# An antibody Fv against a bacterial OB-fold protein

Our target is an OB-fold domain-containing protein from a gammaproteobacterium.

Target sequence: MNLKPSLITFILAACFSGNVLAQYTGPTTGQMHHLKEILEDSKDEQQVRIKGYLIEKTGDETYLFESDNHVISVEIEQEDFPRQEFNETHLIEITGEVDRDKGEQPEIEVDSITIVK

Starting antibody Fv: VH: EVQLQESGPSLVKPSQTLSLTCSVTGDSISFLTWSWIRKFPGNKLEYMGYIDEYEDTSYHPSLKSRISITRDTSKNQYYLQLNSVTTEDTATYYCARDSIRYWGQGTSVTVSS VL: DIVLTQSPATLSVTPGDSVSLSCRASQSVSYYFHWYQQKSHESPRLLIKYESILVSGIPSRFSGSGSGTDFTLSINSVETEDFGMYFCQQNQTDFITFGGGTKLEIK

Structure prediction before any mutation:
Amino acid sequence: MNLKPSLITFILAACFSGNVLAQYTGPTTGQMHHLKEILEDSKDEQQVRIKGYLIEKTGDETYLFESDNHVISVEIEQEDFPRQEFNETHLIEITGEVDRDKGEQPEIEVDSITIVK
Amino acid sequence: EVQLQESGPSLVKPSQTLSLTCSVTGDSISFLTWSWIRKFPGNKLEYMGYIDEYEDTSYHPSLKSRISITRDTSKNQYYLQLNSVTTEDTATYYCARDSIRYWGQGTSVTVSS
Amino acid sequence: DIVLTQSPATLSVTPGDSVSLSCRASQSVSYYFHWYQQKSHESPRLLIKYESILVSGIPSRFSGSGSGTDFTLSINSVETEDFGMYFCQQNQTDFITFGGGTKLEIK
């Protein structure tokens, strides 16, 4: 059952046409680490890992997150907060995905928070 | 308490290289972004550039051909090197933590023949 | 580059007066606008970030307002410790710039 290189190439080409493209809808690269690049260049569902500060609670589950003199709105569900208390003076690392609706500013849906210091 | 202290020569001759050190105590330079800013006679401030925790750098376009920012995490220090200085580089030089949030004490550098 | 023009260059006041310092940007700045204080023989310190957010530890007599191209730092009832230089700063673009400063001095 070993395919020759040309047959494998043909099968891969066929996989890139039609419904095969619909099977891969996620991000194509690893995590972005720089908030300025996330704001300018990220696509919807782009994975992120960035360090910074929660500087303001803006709603029930929404906060303003600051990293390297840039800010983004983040959504953090209550169960995703660490048990250790922290405030705007503590450096944290967040992971999550970009939520970029058309015509709106990007946000981050936070998956995890780690207190760095 | 976190302290940033600039050090280096107070007098440099034109065409030489200016080399400054920022020594940090009370915090680790392994995190965040660390910058150099200078203040010219007459109180004009100029952002010079940064080095981040990934050692990526960014420099003011007017300085890009002659500036270098590096770090040594084992010494908790980061450095400014500015090549081919002229009298126009006479200024007070500051290092800054968390990009430009918290500034060092500053060191005065005169470029003169 | 976004040029920040501060006015007046010098503001002479008596302690207890309330004052406003102006900064005008050559292009619109949306949110990424900040104020610094530098007292004589001291390093600059951040007072107000993101137009109007008071930095932790800064007295509540300081406030920031404005948007777009016109920004104001207000000091309600100036104290003797407030005399010094005030700078505005923007990072709307990659080219961080500062205003030329306003000197607040005793009358």
């Amino acid at each position: 059952m070993n395919l020759k290189p040309s047959l494998i190439t043909f099968i891969l080409a066929a996989c890139f046409s039609g419904n095969v493209l619909a099977q891969y809808t996620g991000p194509t690269t690893g995590q972005m680490h720089h908030l300025k690049e996330i704001l300018e260049d990220s696509k919807d569902e782009q994975q992120v890992r960035i360090k910074g500060y929660l500087i303001e609670k803006t709603g029930d589950e929404t906060y303003l997150f600051e990293s390297d003199n840039h800010v983004i709105s983040v959504e953090i569900e209550q169960e995703d907060f660490p048990r250790q208390e922290f405030n705007e003076t503590h450096l944290i690392e967040i992971t999550g995905e970009v939520d970029r609706d058309k015509g709106e500013q990007p946000e981050i849906e936070v998956d995890s928070i780690t207190i760095v210091k | 308490e976190v302290q940033l202290q600039e050090s280096g020569p107070s007098l440099v001759k034109p065409s030489q290289t200016l080399s400054l050190t920022c020594s940090v105590t009370g915090d680790s330079i392994s995190f965040l972004t660390w910058s150099w800013i200078r203040k010219f006679p007459g109180n004009k401030l100029e952002y010079m550039g940064y080095i981040d925790e990934y050692e990526d750098t960014s420099y003011h376009p007017s300085l890009k051909s002659r500036i270098s920012i590096t770090r040594d995490t084992s010494k908790n220090q980061y450095y400014l090197q500015l090549n081919s200085v002229t009298t126009e580089d006479t200024a007070t030089y500051y290092c800054a933590r968390d990009s430009i949030r918290y500034w060092g004490q500053g060191t005065s550098v005169t470029v003169s023949s | 580059d976004i040029v920040l023009t501060q006015s007046p260059a010098t503001l002479s006041v008596t302690p207890g007066d309330s004052v406003s310092l102006s900064c005008r940007a050559s292009q619109s700045v949306s949110y990424y606008f900040h104020w610094y204080q530098q007292k004589s023989h001291e390093s600059p310190r951040l007072l107000i970030k993101y137009e109007s957010i008071l930095v932790s530890g800064i007295p509540s007599r300081f406030s920031g307002s404005g948007s777009g191209t016109d920004f104001t730092l207000s000091i309600n009832s100036v104290e003797t410790e407030d005399f010094g230089m005030y700078f505005c700063q923007q990072n709307q673009t990659d080219f961080i710039t500062f205003g030329g400063g306003t000197k607040l001095e005793i009358k």

The site combines strand residues, including Lys51, Tyr53, Glu66 and Val71, with loop residues His33, His34, Asp68 and Asn69. Numbering is sequential along each chain. Antibody residues are labelled heavy or light, and all others are the target's.

Every structure and binding outcome here is computed, not measured. Each mutant is built on, and compared with, the incumbent, our best design so far.

## 1. Heavy CDR1

We begin with heavy D27Y/S28Y/T33H. Heavy Asp27 forms a salt bridge with Lys117, heavy Ser28 has no steady partner, and heavy Thr33 hydrogen-bonds to Asp68.

We drop this mutant, which is predicted to bind worse. The tyrosines find little to hold, the histidine merely rests against Asp68, and salt bridges to Lys117 and Lys51 disappear. Bulk probably compensates poorly for those polar contacts.

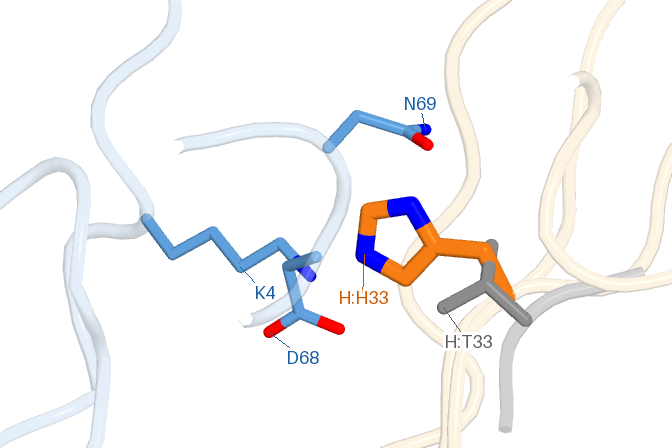
Heavy T33H near Asp68 and Asn69, with the old side chain gray, the new one orange and target residues blue. Here and below, any dashes link polar atoms that lie close in one sampled model; the discussion ignores those that don't recur across predictions.

## 2. Heavy CDR1 and CDR3, light CDR1

The binder is changed by heavy D27E/T33N/D98H and light Y32E. Besides those Lys117 and Asp68 partners, this alters heavy Asp98, near the like-charged Asp68, and light Tyr32, which lies against His70 and Val71.

What follows is severe predicted impairment, with no reliable binding geometry. Replacing an aromatic ring with a charge beside valine may contribute.

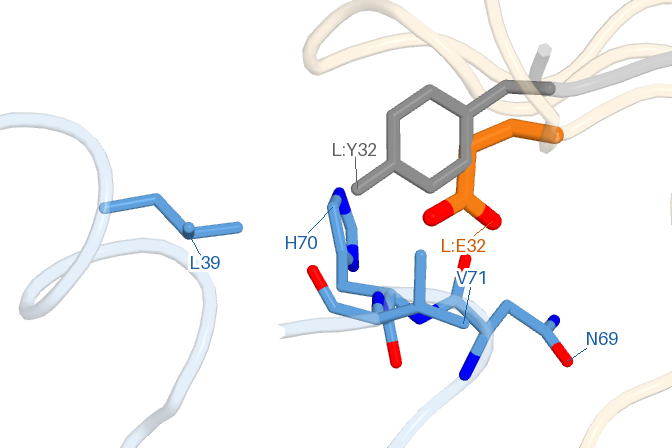
Light Y32E near His70 and Val71, overlaid on the incumbent's pose.

## 3. Heavy CDR3

Next comes heavy S99G/R101K. The serine hydrogen-bonds to Asn69, and the arginine pairs with Glu66.

The predicted effect is favorable, giving us a new incumbent. Lysine keeps the salt bridge, while glycine only grazes Asn69. Glycine's flexibility may help the loop settle, though either substitution could be responsible.

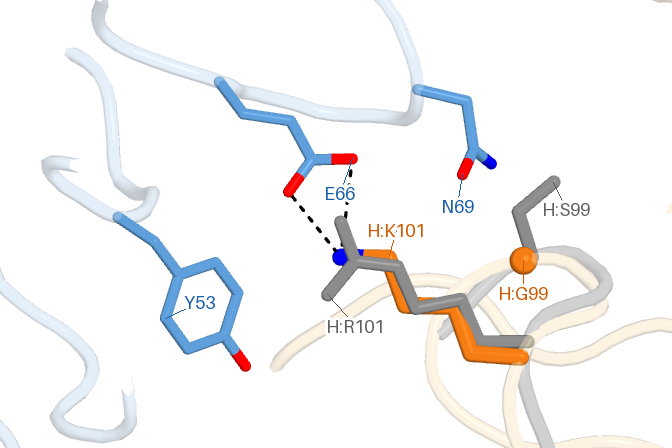
Heavy S99G/R101K with Tyr53, Glu66 and Asn69.

## 4. Both CDR3 loops

Consider heavy D98M with light N91S. Heavy Asp98 now hydrogen-bonds to Tyr53, and light Asn91 to the Asn69 backbone.

Here's what the pair does: it sharply lowers predicted affinity. Methionine meets Asn69 and serine bonds to it, but the original bonds go, as does one to His34. The shorter serine may anchor this loop poorly, though we cannot separate the substitutions.

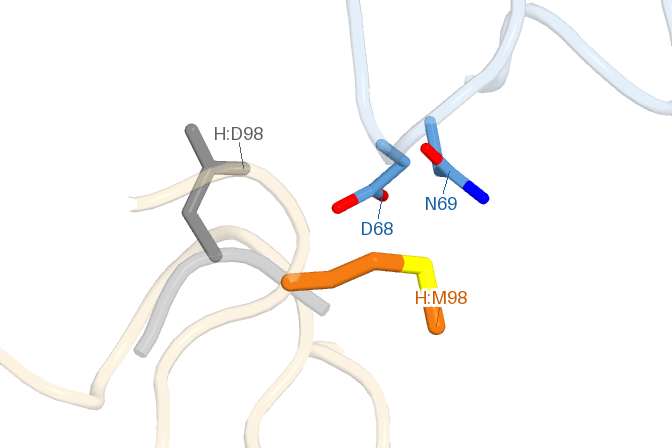
Heavy D98M near Asp68 and Asn69, with the incumbent overlaid on the new pose.

## 5. Heavy CDR1 and CDR2, light CDR2

Now take heavy S28G/Y54F and light Y50L/I53E. Heavy Ser28 and light Ile53 are peripheral, and heavy Tyr54 contacts His33. Light Tyr50 covers Ile55 and Val71 and hydrogen-bonds to Glu66.

This binder is predicted to stick far worse than the incumbent, and cannot be placed confidently. Leucine offers neither tyrosine's flat ring nor its hydroxyl, making light Y50L a plausible suspect.

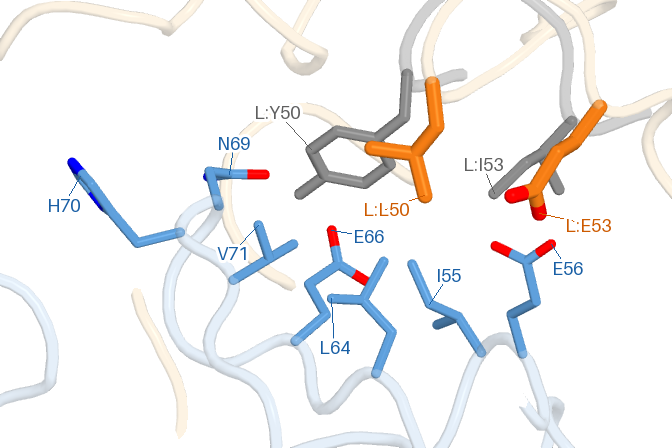
Light Y50L/I53E near Ile55, Glu66 and Val71, overlaid on the incumbent's pose.

## 6. Both CDR1 loops

Heavy D27N with light Y31G/Y32S neutralizes the partner of Lys117 and removes rings lying across Leu64, His70 and Val71.

This is a large predicted loss, leaving the pose uncertain. Glycine and serine are probably too small to cover that partly hydrophobic surface.

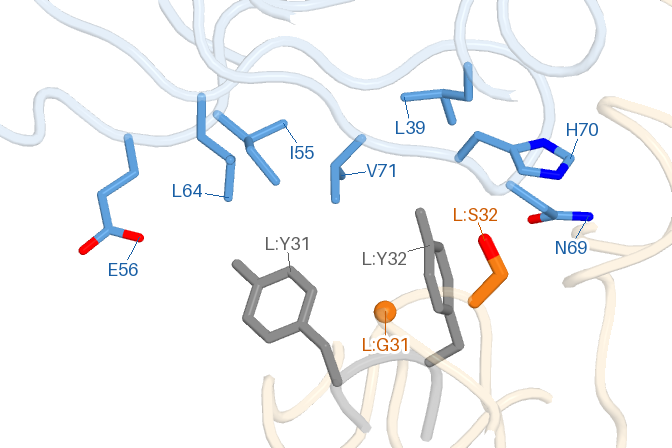
Light Y31G/Y32S with Leu64, His70 and Val71.

## 7. Heavy CDR2 and CDR3

Heavy Y54S/D98I replaces the tyrosine against His33 and the aspartate bonded to Tyr53.

We drop it, as it is expected to bind much worse. The antibody shifts: serine brushes His34, isoleucine meets Asn69, and the Lys51 salt bridge breaks. The cost may lie in that wider rearrangement.

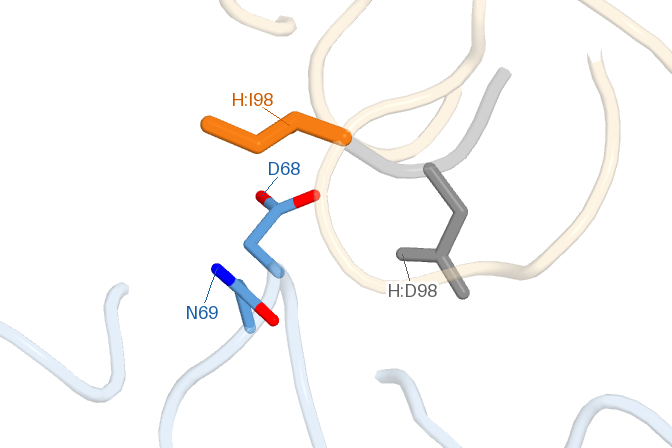
Heavy D98I near Asp68 and Asn69, with the incumbent overlaid on the new pose.

## 8. Heavy CDR1 and CDR2

We make heavy F31D/T33S/E53D/Y54D. In order, the old residues touch Lys51 and Val116, bond to Asp68, pair with Lys51, and rest on His33.

Predicted binding is enhanced, and this becomes the incumbent. Heavy Asp31 takes over the Lys51 salt bridge, while heavy Asp53 and Asp54 hydrogen-bond to His34 and His33, respectively. Heavy Ser33 holds Asp68, adding a backbone bond. Short acidic side chains seem to suit this lysine and histidine patch, although the credit belongs to the set.

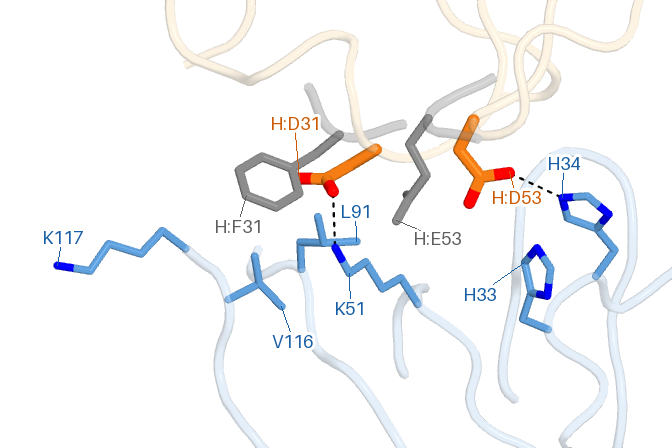
Heavy F31D/E53D with His33, His34, Lys51 and Leu91.

## 9. Heavy CDR1 and CDR3, light CDR2

Now we try heavy S33D/R97I/D98S and light I53H. Heavy Ser33 bonds to Asp68 and heavy Arg97 to Tyr53, while the other two make only glancing contacts.

The predicted effect is strongly unfavorable, and no dependable pose emerges. Aspartate would probably repel Asp68, and isoleucine cannot reproduce arginine's hydrogen bond.

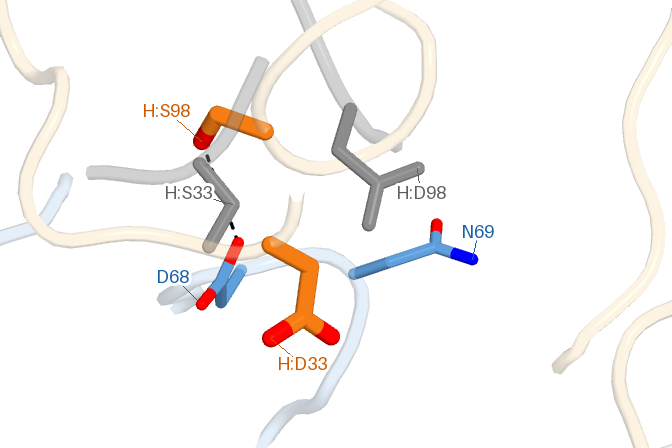
Heavy S33D/D98S with Asp68 and Asn69.

## 10. Across the heavy CDRs

Heavy D31N/D52N/D98N/K101E alters the partner of Lys51, aspartates skimming His34 and Asp68, and a lysine that now lacks steady contact.

This leaves predicted affinity about unchanged, so the incumbent stays. Heavy Asn31 hydrogen-bonds to Lys51, heavy Asn98 makes a backbone bond to Asn69, and heavy Glu101 approaches the like-charged Glu66. Gains and losses may cancel, but Lys51 apparently accepts a neutral partner.

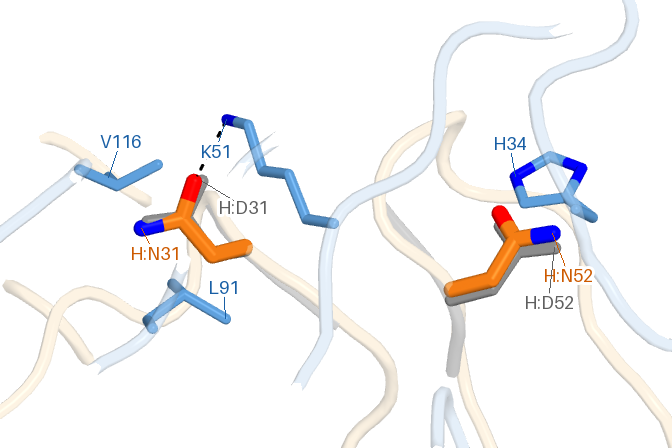
Heavy D31N/D52N with His34, Lys51 and Leu91.

## 11. Heavy CDR1, light CDR2 and CDR3

Next is heavy D27E with light Y50L/D94S. Heavy Asp27 now hardly reaches Lys117, light Tyr50 still bonds to Glu66, and light Asp94 pairs with Lys36.

The mutant is predicted to hold on far less well, with no convincing pose. Light Y50L recurs in different company, deepening our suspicion, though losing the Lys36 bridge could also matter.

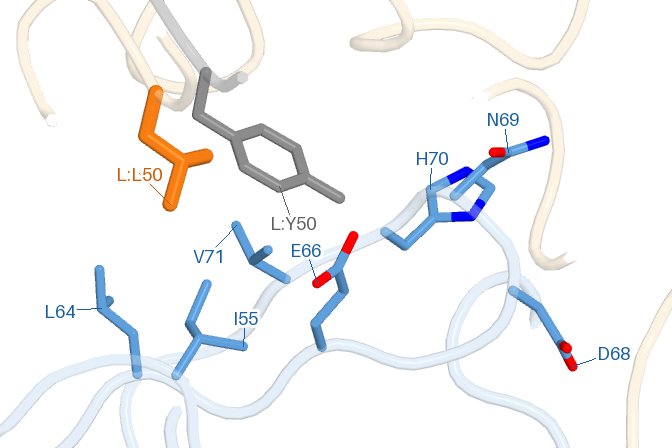
Light Y50L with Ile55, Glu66 and Val71.

## 12. Light CDR1 and CDR2

Light Y31L/Y32F/I53T/S56H changes the tyrosines over Leu64, His70 and Val71, plus residues at the fringes of Ile55 and Glu88.

It is a major loss for modelled binding, and the placement is unresolved. Phenylalanine lacks the hydroxyl that presumably bonds to the Val71 backbone, but without a pose the cause stays open.

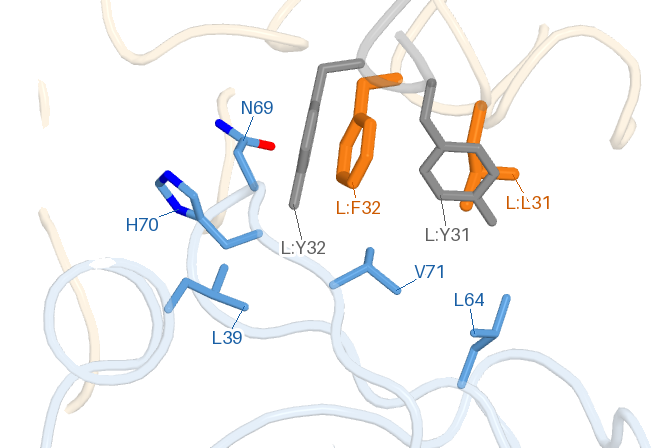
Light Y31L/Y32F with Leu64, His70 and Val71.

## 13. Heavy CDR2 and CDR3

In heavy D54S/G99K, we replace the aspartate bonded to His33 and the glycine skirting Asp68 and Asn69.

The prediction is no gain, no loss, and we keep the incumbent. Serine gives up the His33 bond, while lysine lies against Asp68 and Asn69 without forming a salt bridge. That added contact may offset the lost bond.

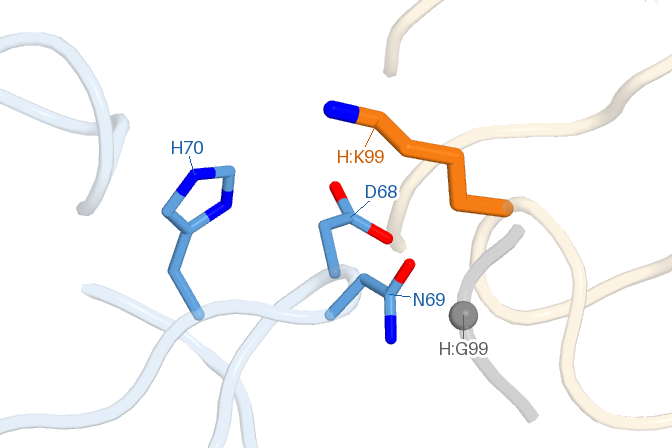
Heavy G99K near Asp68 and Asn69, with the incumbent overlaid on the new pose.

## 14. Heavy CDR2 and CDR3

Heavy D53H/G99S changes the aspartate bonded to His34 and restores serine beside Asn69.

Predicted binding is impaired. Yet histidine keeps the His34 bond and serine adds bonding to Asn69, so the contacts do not explain the result. It does agree with mutant 3, which improved when this serine left.

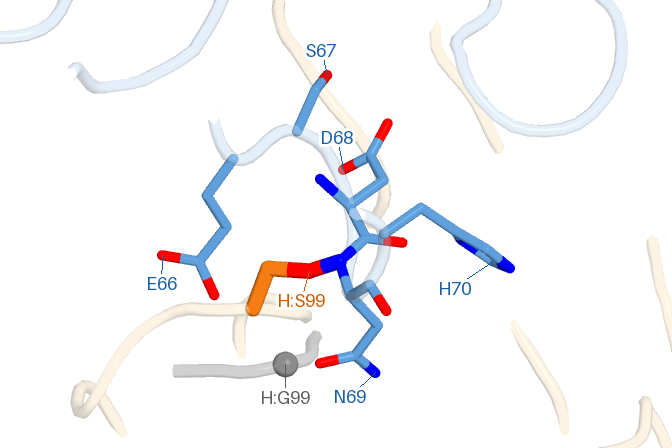
Heavy G99S with Glu66, Asp68 and Asn69.

## 15. Heavy CDR3, light CDR1 and CDR2

Take heavy D98M with light Y31I/E51A. The aspartate skirts Asp68 and Asn69, the tyrosine covers Leu64 and Val71, and the glutamate has no steady partner.

The computed effect is favorable, and we have a new incumbent. Methionine settles against Asp68, and light Tyr50 gains contact with His70. Isoleucine only brushes Val71, which light Tyr32 releases altogether, while alanine touches nothing steadily.

Shedding negative charge near an acidic surface may help. Heavy D98M also appears in mutant 4, so its companions or background evidently matter.

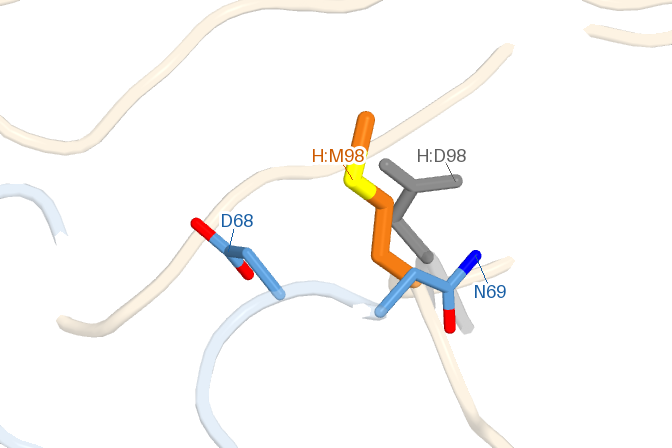
Heavy D98M with Asp68 and Asn69.

## 16. Heavy CDR3, light CDR2 and framework

Consider heavy G99N with light K49Y/S56E. Heavy Gly99 now makes a backbone bond to Asn69, light framework Lys49 pairs with Glu66, and light Ser56 bonds to Glu88.

Together they greatly lower predicted affinity. Asparagine makes only faint contacts, tyrosine trades the salt bridge for packing on Ile55, and glutamate faces Glu88. Light Tyr50 also loses His70. Poorer charge matching is a likely contributor.

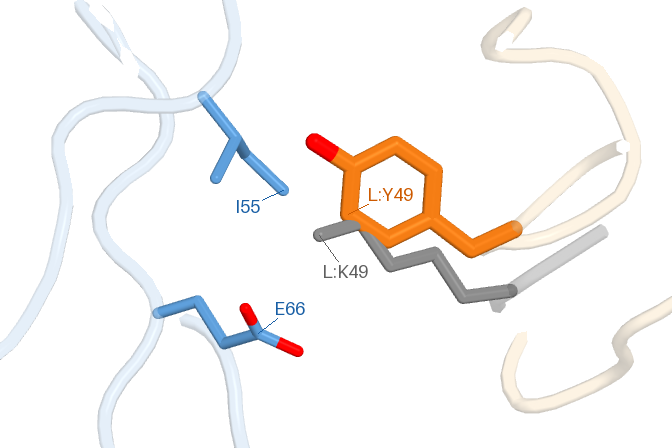
Light K49Y with Ile55 and Glu66.

## 17. Heavy CDR2 and the light CDRs

Here we have heavy D54K with light I31E/Y50E/D94E. The old residues respectively bond to His33, brush Val71, span Ile55, Glu66 and Asn69 through Val71, and pair with Lys36.

This binder is predicted to stick far worse, with no trustworthy pose. Glutamate replacing light Tyr50 would sacrifice broad packing and probably repel Glu66, though the other substitutions may add to the damage.

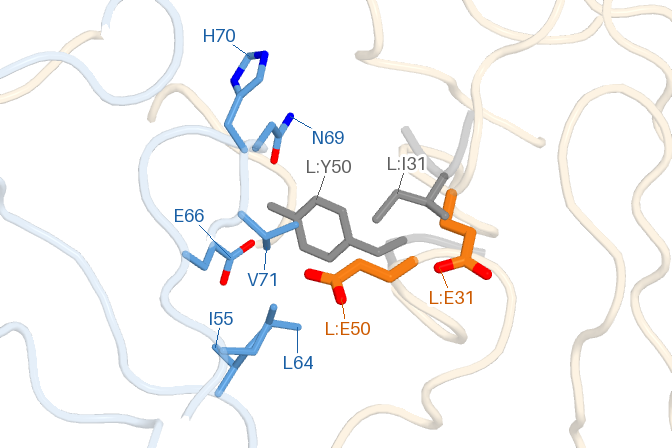
Light I31E/Y50E near Ile55, Glu66 and Val71, overlaid on the incumbent's pose.

## What this target wants

The best design is mutant 15, predicted to bind far better than the start. It carries heavy F31D/T33S/E53D/Y54D/D98M/S99G/R101K and light Y31I/E51A.

Final sequence: VH: EVQLQESGPSLVKPSQTLSLTCSVTGDSISDLSWSWIRKFPGNKLEYMGYIDDDEDTSYHPSLKSRISITRDTSKNQYYLQLNSVTTEDTATYYCARMGIKYWGQGTSVTVSS VL: DIVLTQSPATLSVTPGDSVSLSCRASQSVSIYFHWYQQKSHESPRLLIKYASILVSGIPSRFSGSGSGTDFTLSINSVETEDFGMYFCQQNQTDFITFGGGTKLEIK

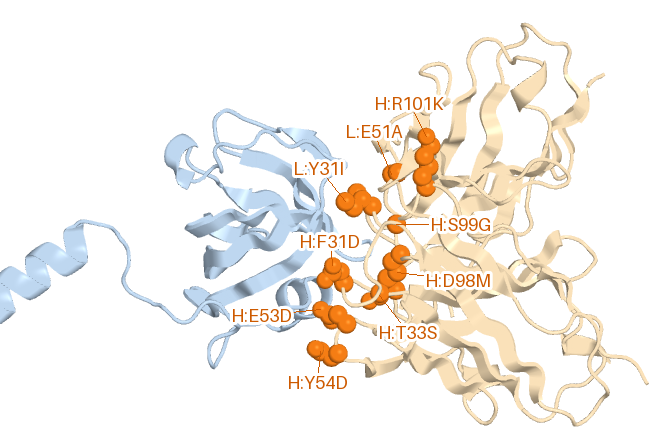
The final complex, with the target pale blue, the binder pale orange and side chains differing from the start as orange spheres.

On the heavy chain, the predictions favor short acidic or polar residues at 31, 53 and 54, facing Lys51 and the histidines. Around Asp68 and Asn69 they favor serine at heavy 33, glycine at heavy 99 and, in this background, methionine at heavy 98. Heavy Leu32 supplies packing, and heavy Arg97 bonds to Tyr53.

On the light chain, they favor keeping Tyr50 and Tyr32, since every mutant replacing either fares far worse, always alongside other substitutions. They also favor light Lys49 opposite Glu66, light Ser56 beside Glu88, light Asn91 at the Asn69 backbone and light Asp94 opposite Lys36.

The predictions generally argue against stripping those two rings or adding acids beside the target's acidic residues, and extra hydrogen bonds alone do not guarantee a better design.